Student: The target is small ribosomal subunit protein bS6 from Thermotogota.

Target sequence: MAYVKERIYESMFIIAPNVPEEEREKLVERVKGIIEERVKGKIDKVERMGMRKFAYEIKKFSEGDYTVIYFRCDGQHLQELENFYRITPEIIRWQTFRRFDLEKKERKAQSEKKEAEVSEGEGGTEA

Starting antibody Fv: VH: QVQLVQSGAEVKKPGSSVKVSCKASGYTFTDSLIHWVRQAPGQGLEWMGIINPNNGDTYYNQRFKGRVTITADESTSTAYMELSSLRSEDTAVYYCARSYSVLFPIDYWGQGTLVTVSS VL: DIVMTQTPLSLSVTPGQPASISCRSSQSSSSQSLSSFLHWYLQKPGQSPQLLIYKLSNRASGVPDRFSGSGSGTDFTLKISRVEAEDVGVYYCMQGWLPPFTFGQGTKLEIK

Structure prediction before any mutation:
């Protein structure tokens, strides 16, 4: 069996402003469902950034509702998320990319925690 | 009035391909999604896939991966479904159907196209 | 894939009597309820399916008020308060939450 390394992804998407707020919330929940059930991802954080104006029009809109989702997966099914975005007219822009910087920071933090545990175990008793 | 009109019935041999057409009228073709759903004789409904006619992007049921191709022609307001490497179990009525978006249900169906696969 | 299971698969009803059809999803305990994406279709003999109830409980245009939908979590119900002869056909629930979208097996309604 091949070892599959966990990866960290960031996916940003913009919902068209003519979609009612209640329906925008449902669409965000649907994207979370795709990540969890189809991508086999584990969601770390959902950032609802809200309605924001664009520097130039996107699909004839001057603003849109931004959401960013951070999640972990092995990458094997990531295309499922991209495919969902592509068939969803209410999502007017999206971009998903791997966060190598966050993966590196996590490895460094884990190494420092491991070193601290060794020092704590050797150096004394906690109250 | 939203209407989806499909091509006529077909009889095919195993191993061949079939291409079913679906002409849309009564709405702006590129503002809605087209689904394809099939129904084997005496059986239930099976979702095959979807196309966004505005950009041509598709999402297929994995069950049909490699055998189904869904396309759309904006200039004629027509969607197509092609199923290749036909088998006898592909005998079914094939429906095209519209939804306003992924947030809304399928609300209009074509009349269906019977595809019979026999040797 | 989300499996939708209908019960009963066949139903024979005296005109004027109520009917009830159950639909259960295989969805596990997730934070997202299917109810906002649960739809019901009727396929009358020799016809294409037609939308009956959408988003759990909303009647489609032209659907009589004797039809109602309800449910929560993974359990959903279509009710007909007084069955009429024109209600004969096969009823399907459908989940539109996660692709591949899936239908229940269907419930055939007949008049006794």
């Amino acid at each position: 069996m091949a070892y599959v390394k966990e990866r960290i992804y960031e996916s940003m998407f913009i919902i068209a402003p003519n979609v009612p707020e209640e329906e925008r919330e449902k669409l965000v929940e649907r994207v979370k469902g795709i990540i969890e059930e189809r991508v086999k991802g584990k969601i770390d954080k959902v950032e609802r950034m809200g309605m924001r104006k664009f520097a130039y029009e996107i699909k004839k809109f001057s603003e849109g509702d931004y959401t960013v989702i951070y999640f972990r997966c092995d990458g094997q099914h990531l295309q499922e998320l991209e495919n969902f975005y592509r068939i969803t007219p209410e999502i007017i822009r999206w971009q998903t990319f791997r966060r190598f910087d966050l993966e590196k920071k996590e490895r460094k933090a884990q190494s420092e925690k491991k070193e601290a545990e060794v020092s704590e175990g050797e150096g004394g008793t906690e109250a | 009035q939203v209407q989806l009109v499909q091509s006529g019935a077909e009889v095919k041999k195993p191993g061949s391909s079939v291409k079913v057409s679906c002409k849309a009228s009564g709405y702006t073709f590129t503002d809605s999604l087209i689904h394809w759903v099939r129904q084997a004789p005496g059986q239930g409904l099976e979702w095959m896939g979807i196309i966004n006619p505005n950009n041509g992007d598709t999402y297929y049921n994995q069950r049909f991966k490699g055998r189904v191709t869904i396309t759309a022609d904006e200039s004629t307001s027509t969607a197509y479904m092609e199923l290749s490497s036909l088998r006898s179990e592909d005998t079914a009525v094939y429906y095209c159907a519209r939804s306003y978006s992924v947030l809304f249900p399928i609300d209009y169906w074509g009349q269906g196209t019977l595809v019979t696969v026999s040797s | 894939d989300i499996v939708m299971t209908q019960t009963p698969l066949s139903l024979s009803v005296t005109p004027g009597q109520p009917a009830s059809i159950s639909c259960r999803s295989s969805q596990s305990s997730s934070s997202q309820s299917l109810s906002s994406f649960l739809h019901w279709y009727l396929q009358k003999p020799g016809q294409s399916p037609q939308l009956l109830i959408y988003k759990l409980s909303n009647r489609a245009s032209g659907v009589p008020d004797r039809f109602s939908g309800s449910g929560s979590g993974t359990d959903f119900t279509l009710k007909i308060s007084r069955v009429e002869a024109e209600d004969v056909g096969v009823y399907y629930c459908m989940q539109g939450w996660l692709p591949p979208f899936t239908f229940g097996q269907g419930t055939k309604l007949e008049i006794k």

Tutor: Every structure and effect on binding here is a computational prediction, not a measurement.

Student: Numbering each chain sequentially, with H: for heavy, L: for light and no prefix for the target, what does L:F101->Y do?

Tutor: It is predicted to diminish binding. L:F101, in CDR-L3, has no steady target contact, and the tyrosine variant cannot be placed reliably, so the contacts offer no explanation.

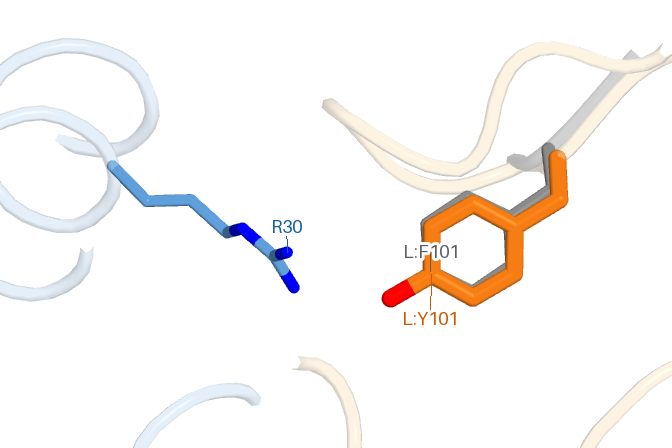
L:F101->Y near R30, with the old side chain gray, the new one orange and target residues blue. Only one of the repeated predictions is pictured each time, with dashes for its possible hydrogen bonds; a bond that most other predictions lack is treated as absent in the text.

Student: What about L:G96->A in the same loop?

Tutor: Predicted affinity is about the same, so the parent stays. Both residues hydrogen-bond to R30 through the backbone, and the added methyl seems to be tolerated.

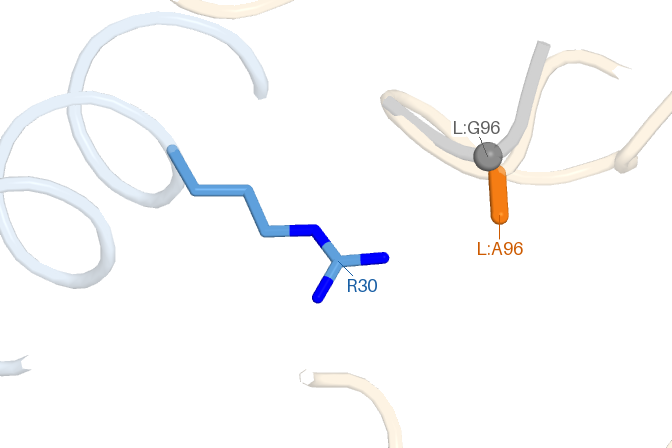
L:G96->A beside target R30.

Student: And H:Y100->K in CDR-H3?

Tutor: That is predicted to boost binding, and the variant becomes the parent. Neither residue touches the target consistently, but H:N52 in CDR-H2 gains a hydrogen bond to the R86 backbone. The benefit may be indirect, through how the loops settle.

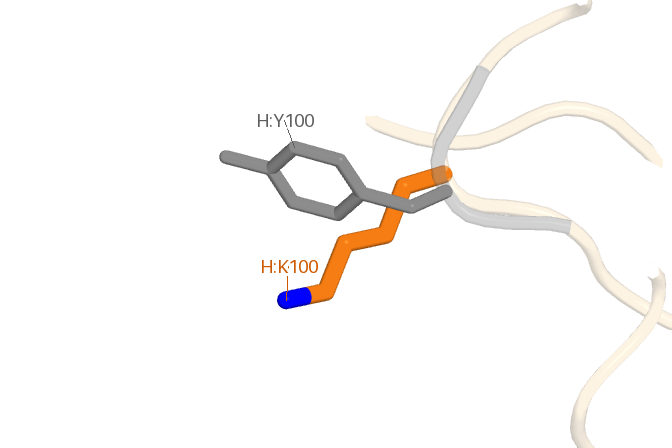
H:Y100->K, with no target residue close enough to show.

Student: What happens with H:V102->A and L:G96->A together?

Tutor: Predicted affinity is higher, and both carry forward. In CDR-H3, valine rests against R30, F84 and T88. Alanine packs only against T88, but keeps the backbone hydrogen bond to R30 and adds one to E90, as does neighboring H:L103. L:A96 retains its bond to R30.

Since L:G96->A alone is neutral in an earlier parent, the heavy-chain substitution is the likelier cause. A smaller side chain may let the backbone approach E90.

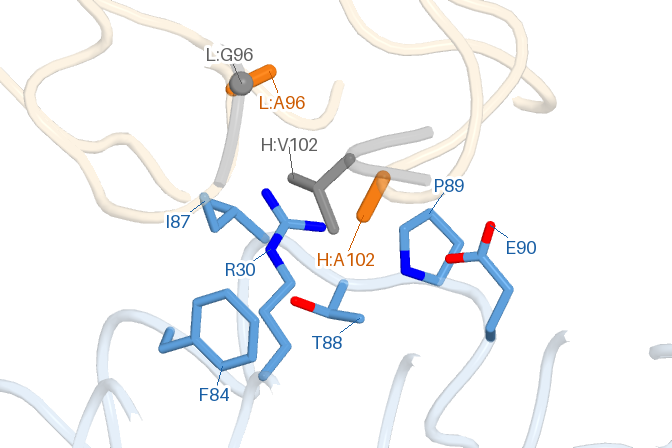
H:V102->A and L:G96->A among target R30, F84, T88 and E90.

Student: How does H:L33->N in CDR-H1 fare?

Tutor: Predicted affinity is lower, so leucine stays. It lies against P89, whereas asparagine hydrogen-bonds to the I87 backbone. That bond probably fails to repay the lost nonpolar contact and the cost of taking an amide out of water.

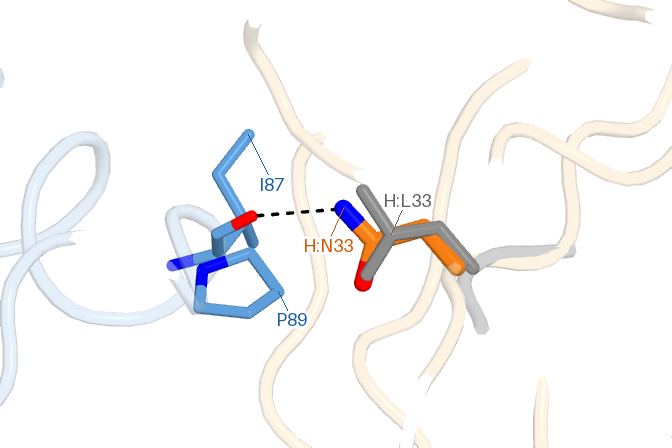
H:L33->N beside target I87 and P89.

Student: Suppose H:N54->K, L:Q32->S and L:F37->Y come together?

Tutor: The trio is predicted to boost binding and gives the new parent. Neither H:54 in CDR-H2 nor L:32 in CDR-L1 has a lasting target contact before or after. L:Y37, also in CDR-L1, leans on R30 as phenylalanine does, while H:A102 loses its backbone bond to E90. These contacts don't explain the gain, and no single substitution can be credited.

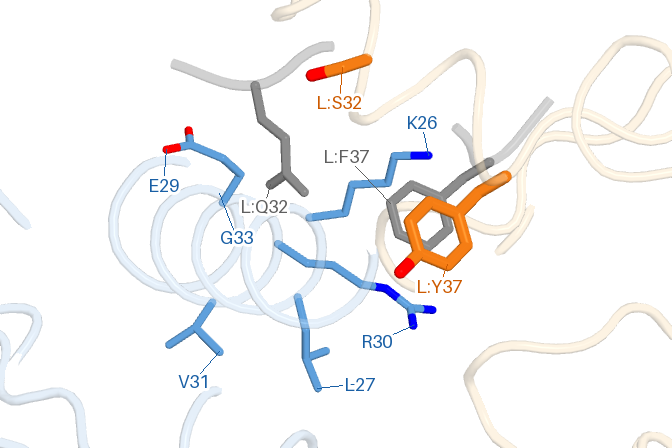
L:F37->Y and L:Q32->S with target K26, E29 and R30.

Student: What does H:A102->D do?

Tutor: Predicted affinity is far lower, and alanine stays. Aspartate keeps the T88 contact and forms a salt bridge with R30 in place of the backbone bond, but it also sits close to negatively charged E90. Repulsion and the cost of burying a charge plausibly outweigh the bridge.

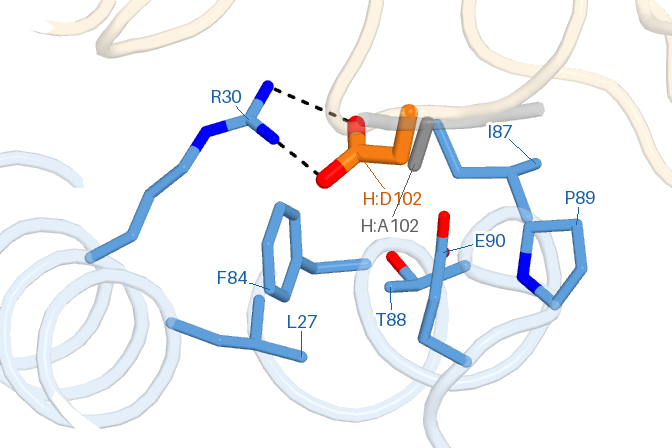
H:A102->D among target R30, T88 and E90.

Student: And H:L103->N with L:S33->E and L:P100->V?

Tutor: This combination is predicted to diminish binding and is dropped. H:N103 lies against E90 as leucine does, and adds a backbone bond to it. L:33 in CDR-L1 only grazes E29, and L:100 in CDR-L3 only grazes R38, before and after. Losing leucine's nonpolar bulk or proline's rigidity might matter, but the contacts identify no cause.

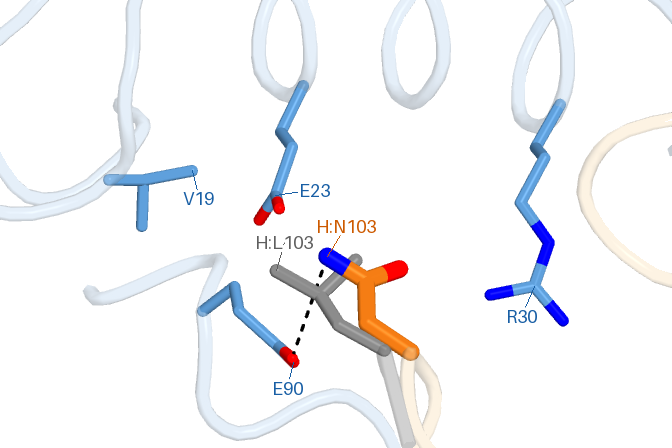
H:L103->N with target V19, E23, R30 and E90.

Student: How about L:S36->T with L:P100->I?

Tutor: Predicted affinity is much lower, so the parent stands. L:S36 in CDR-L1 touches and hydrogen-bonds to K26, while L:P100 brushes R38. The variant has no dependable modelled arrangement. Branched side chains might crowd K26 or reshape CDR-L3, but their effects cannot be separated.

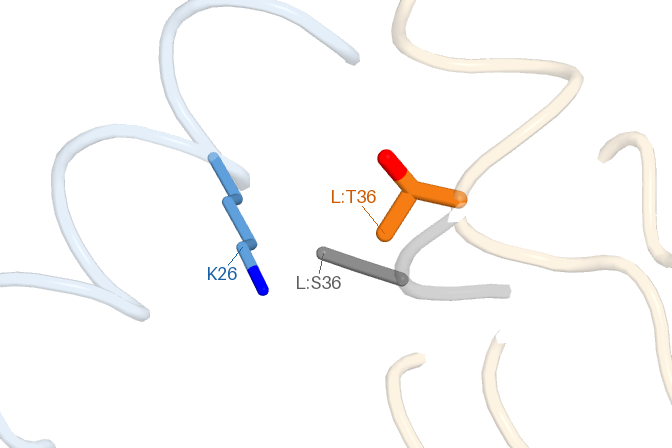
L:S36->T beside target K26.

Student: What comes of H:S101->R, L:S32->G and L:P100->L?

Tutor: They are predicted to diminish binding sharply, and none is kept. In the parent, H:S101 in CDR-H3 hydrogen-bonds to E90, while the light-chain positions make little or no contact. Arginine might seem a natural partner for glutamate, but this variant's placement is too uncertain to show any pairing. Its bulk is one possible cause, and altered light-chain loops are another.

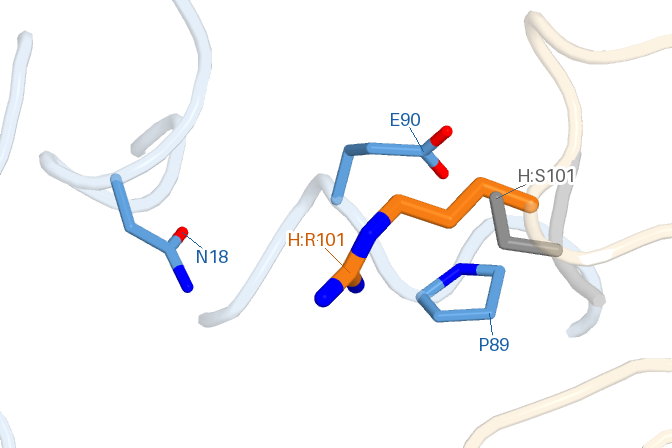
H:S101->R with target N18, P89 and E90.

Student: What about H:D57->G in CDR-H2?

Tutor: Predicted affinity is higher, making this the parent. Aspartate packs against R86, whereas glycine only skims R86 and I87. However, H:N52 and H:N55 gain hydrogen bonds to the R86 backbone, and the backbone of H:N55 also bonds to R86. Removing the side chain may give the loop room or flexibility to position these neighbors.

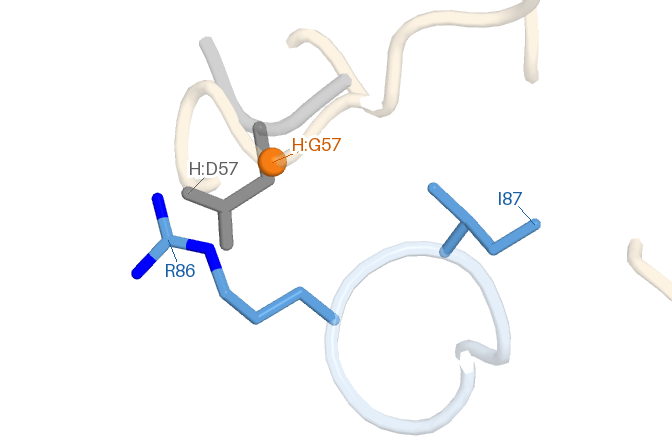
H:D57->G beside target R86 and I87.

Student: And H:L33->I with H:Y59->G?

Tutor: The pair is predicted to diminish binding and is set aside. Isoleucine preserves the P89 contact. H:Y59 in CDR-H2 hydrogen-bonds to E80 and covers N83, F84 and I87, whereas glycine hardly reaches I87.

Elsewhere, H:L103 gains contact with L27, L:K55 forms a salt bridge with E23, L:L98 trades R30 for R38, and L:P99 loses I34. Removing tyrosine is the likelier problem, though no variant isolates it.

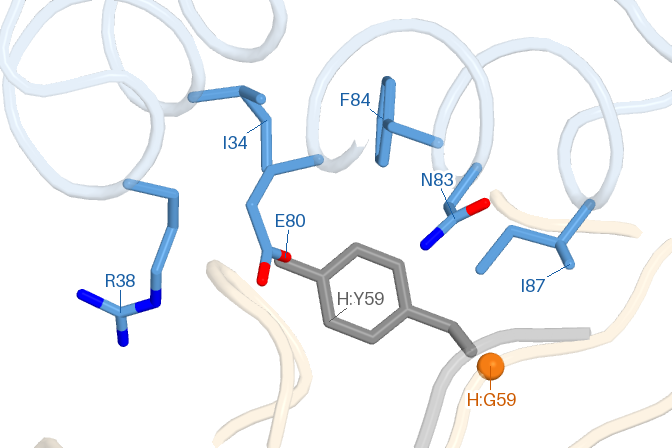
H:Y59->G with target E80, N83, F84 and I87.

Student: How does H:L103->H compare?

Tutor: Predicted binding is essentially unchanged, so leucine remains. Histidine still lies against E90 and also reaches L27, but lacks the backbone bond to E90. The gain and loss may cancel.

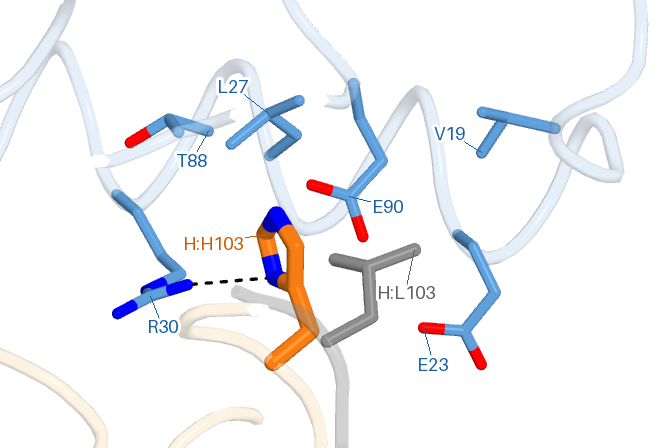
H:L103->H with target L27, R30 and E90.

Student: What about L:Y37->E with L:F101->M?

Tutor: Predicted affinity holds roughly level, and the parent is retained. Glutamate gives up tyrosine's packing against R30 and sits near like-charged E23, while methionine, like phenylalanine, just brushes R30. L:S36 loses its hydrogen bond to K26, but L:K55 in CDR-L2 gains a salt bridge with E23, which may compensate.

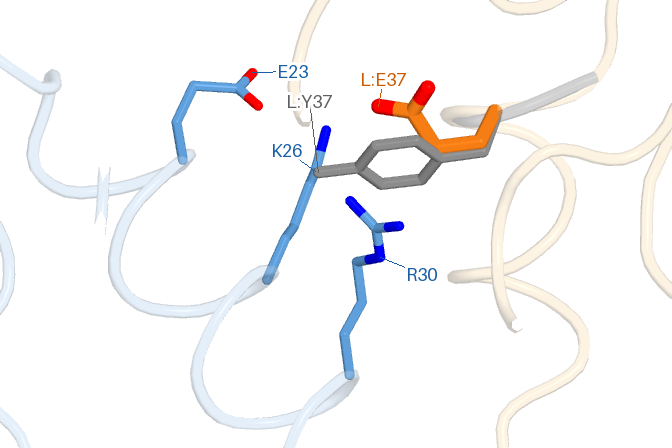
L:Y37->E with target E23, K26 and R30.

Student: And L:W97->Q in CDR-L3?

Tutor: It is predicted to leave binding about the same and is not adopted. Glutamine loses tryptophan's packing against E29 and R30 but keeps the backbone bond to R30, suggesting that the ring is dispensable here.

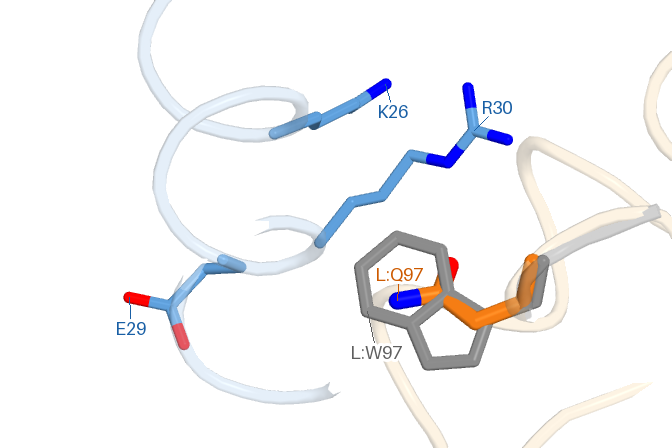
L:W97->Q with target K26, E29 and R30.

Student: Which design comes out best overall?

Tutor: The one carrying H:N54->K, H:D57->G, H:Y100->K, H:V102->A, L:Q32->S, L:F37->Y and L:G96->A. Its predicted affinity is far higher than the starting design's, and its interface is modelled with confidence.

Its sequence: VH: QVQLVQSGAEVKKPGSSVKVSCKASGYTFTDSLIHWVRQAPGQGLEWMGIINPKNGGTYYNQRFKGRVTITADESTSTAYMELSSLRSEDTAVYYCARSKSALFPIDYWGQGTLVTVSS VL: DIVMTQTPLSLSVTPGQPASISCRSSQSSSSSSLSSYLHWYLQKPGQSPQLLIYKLSNRASGVPDRFSGSGSGTDFTLKISRVEAEDVGVYYCMQAWLPPFTFGQGTKLEIK

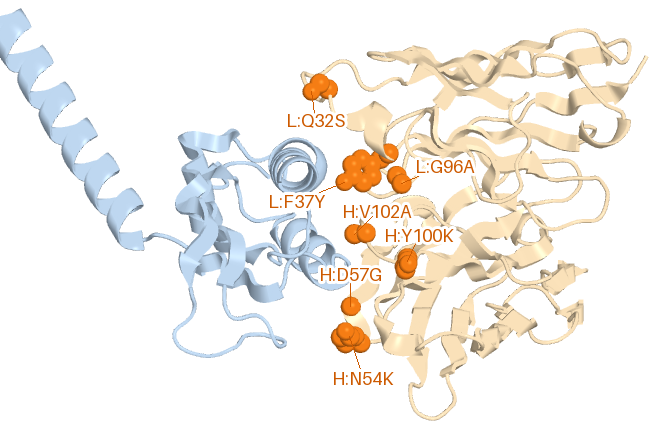
The whole final complex, with the target pale blue, the binder pale orange and side chains that differ from the start as orange spheres.

Student: So what does this target want from a binder?

Tutor: The predictions favor backbone hydrogen bonds to R30 from H:102, L:96 and L:97. Along that target helix, they retain a small hydroxyl at L:36 for K26, nonpolar L:L98 against G33, I34 and E37, and L:P99 against I34, with its backbone bonded to R38.

From E80 to E90, they favor nonpolar side chains at H:33 for P89 and H:50 for I87, and probably tyrosine at H:59. Glycine suits H:57, with asparagines at H:52 and H:55 bonding to R86. Small, uncharged alanine suits H:102, where the loop backbone and H:S101 engage E90. H:103, L:37 and L:97 appear more tolerant.

The predictions disfavor a negative charge at H:102, asparagine at H:33 and tyrosine at L:101. They also suggest caution about enlarging H:S101 or L:S36, or replacing L:P100, although that evidence comes only from combined substitutions.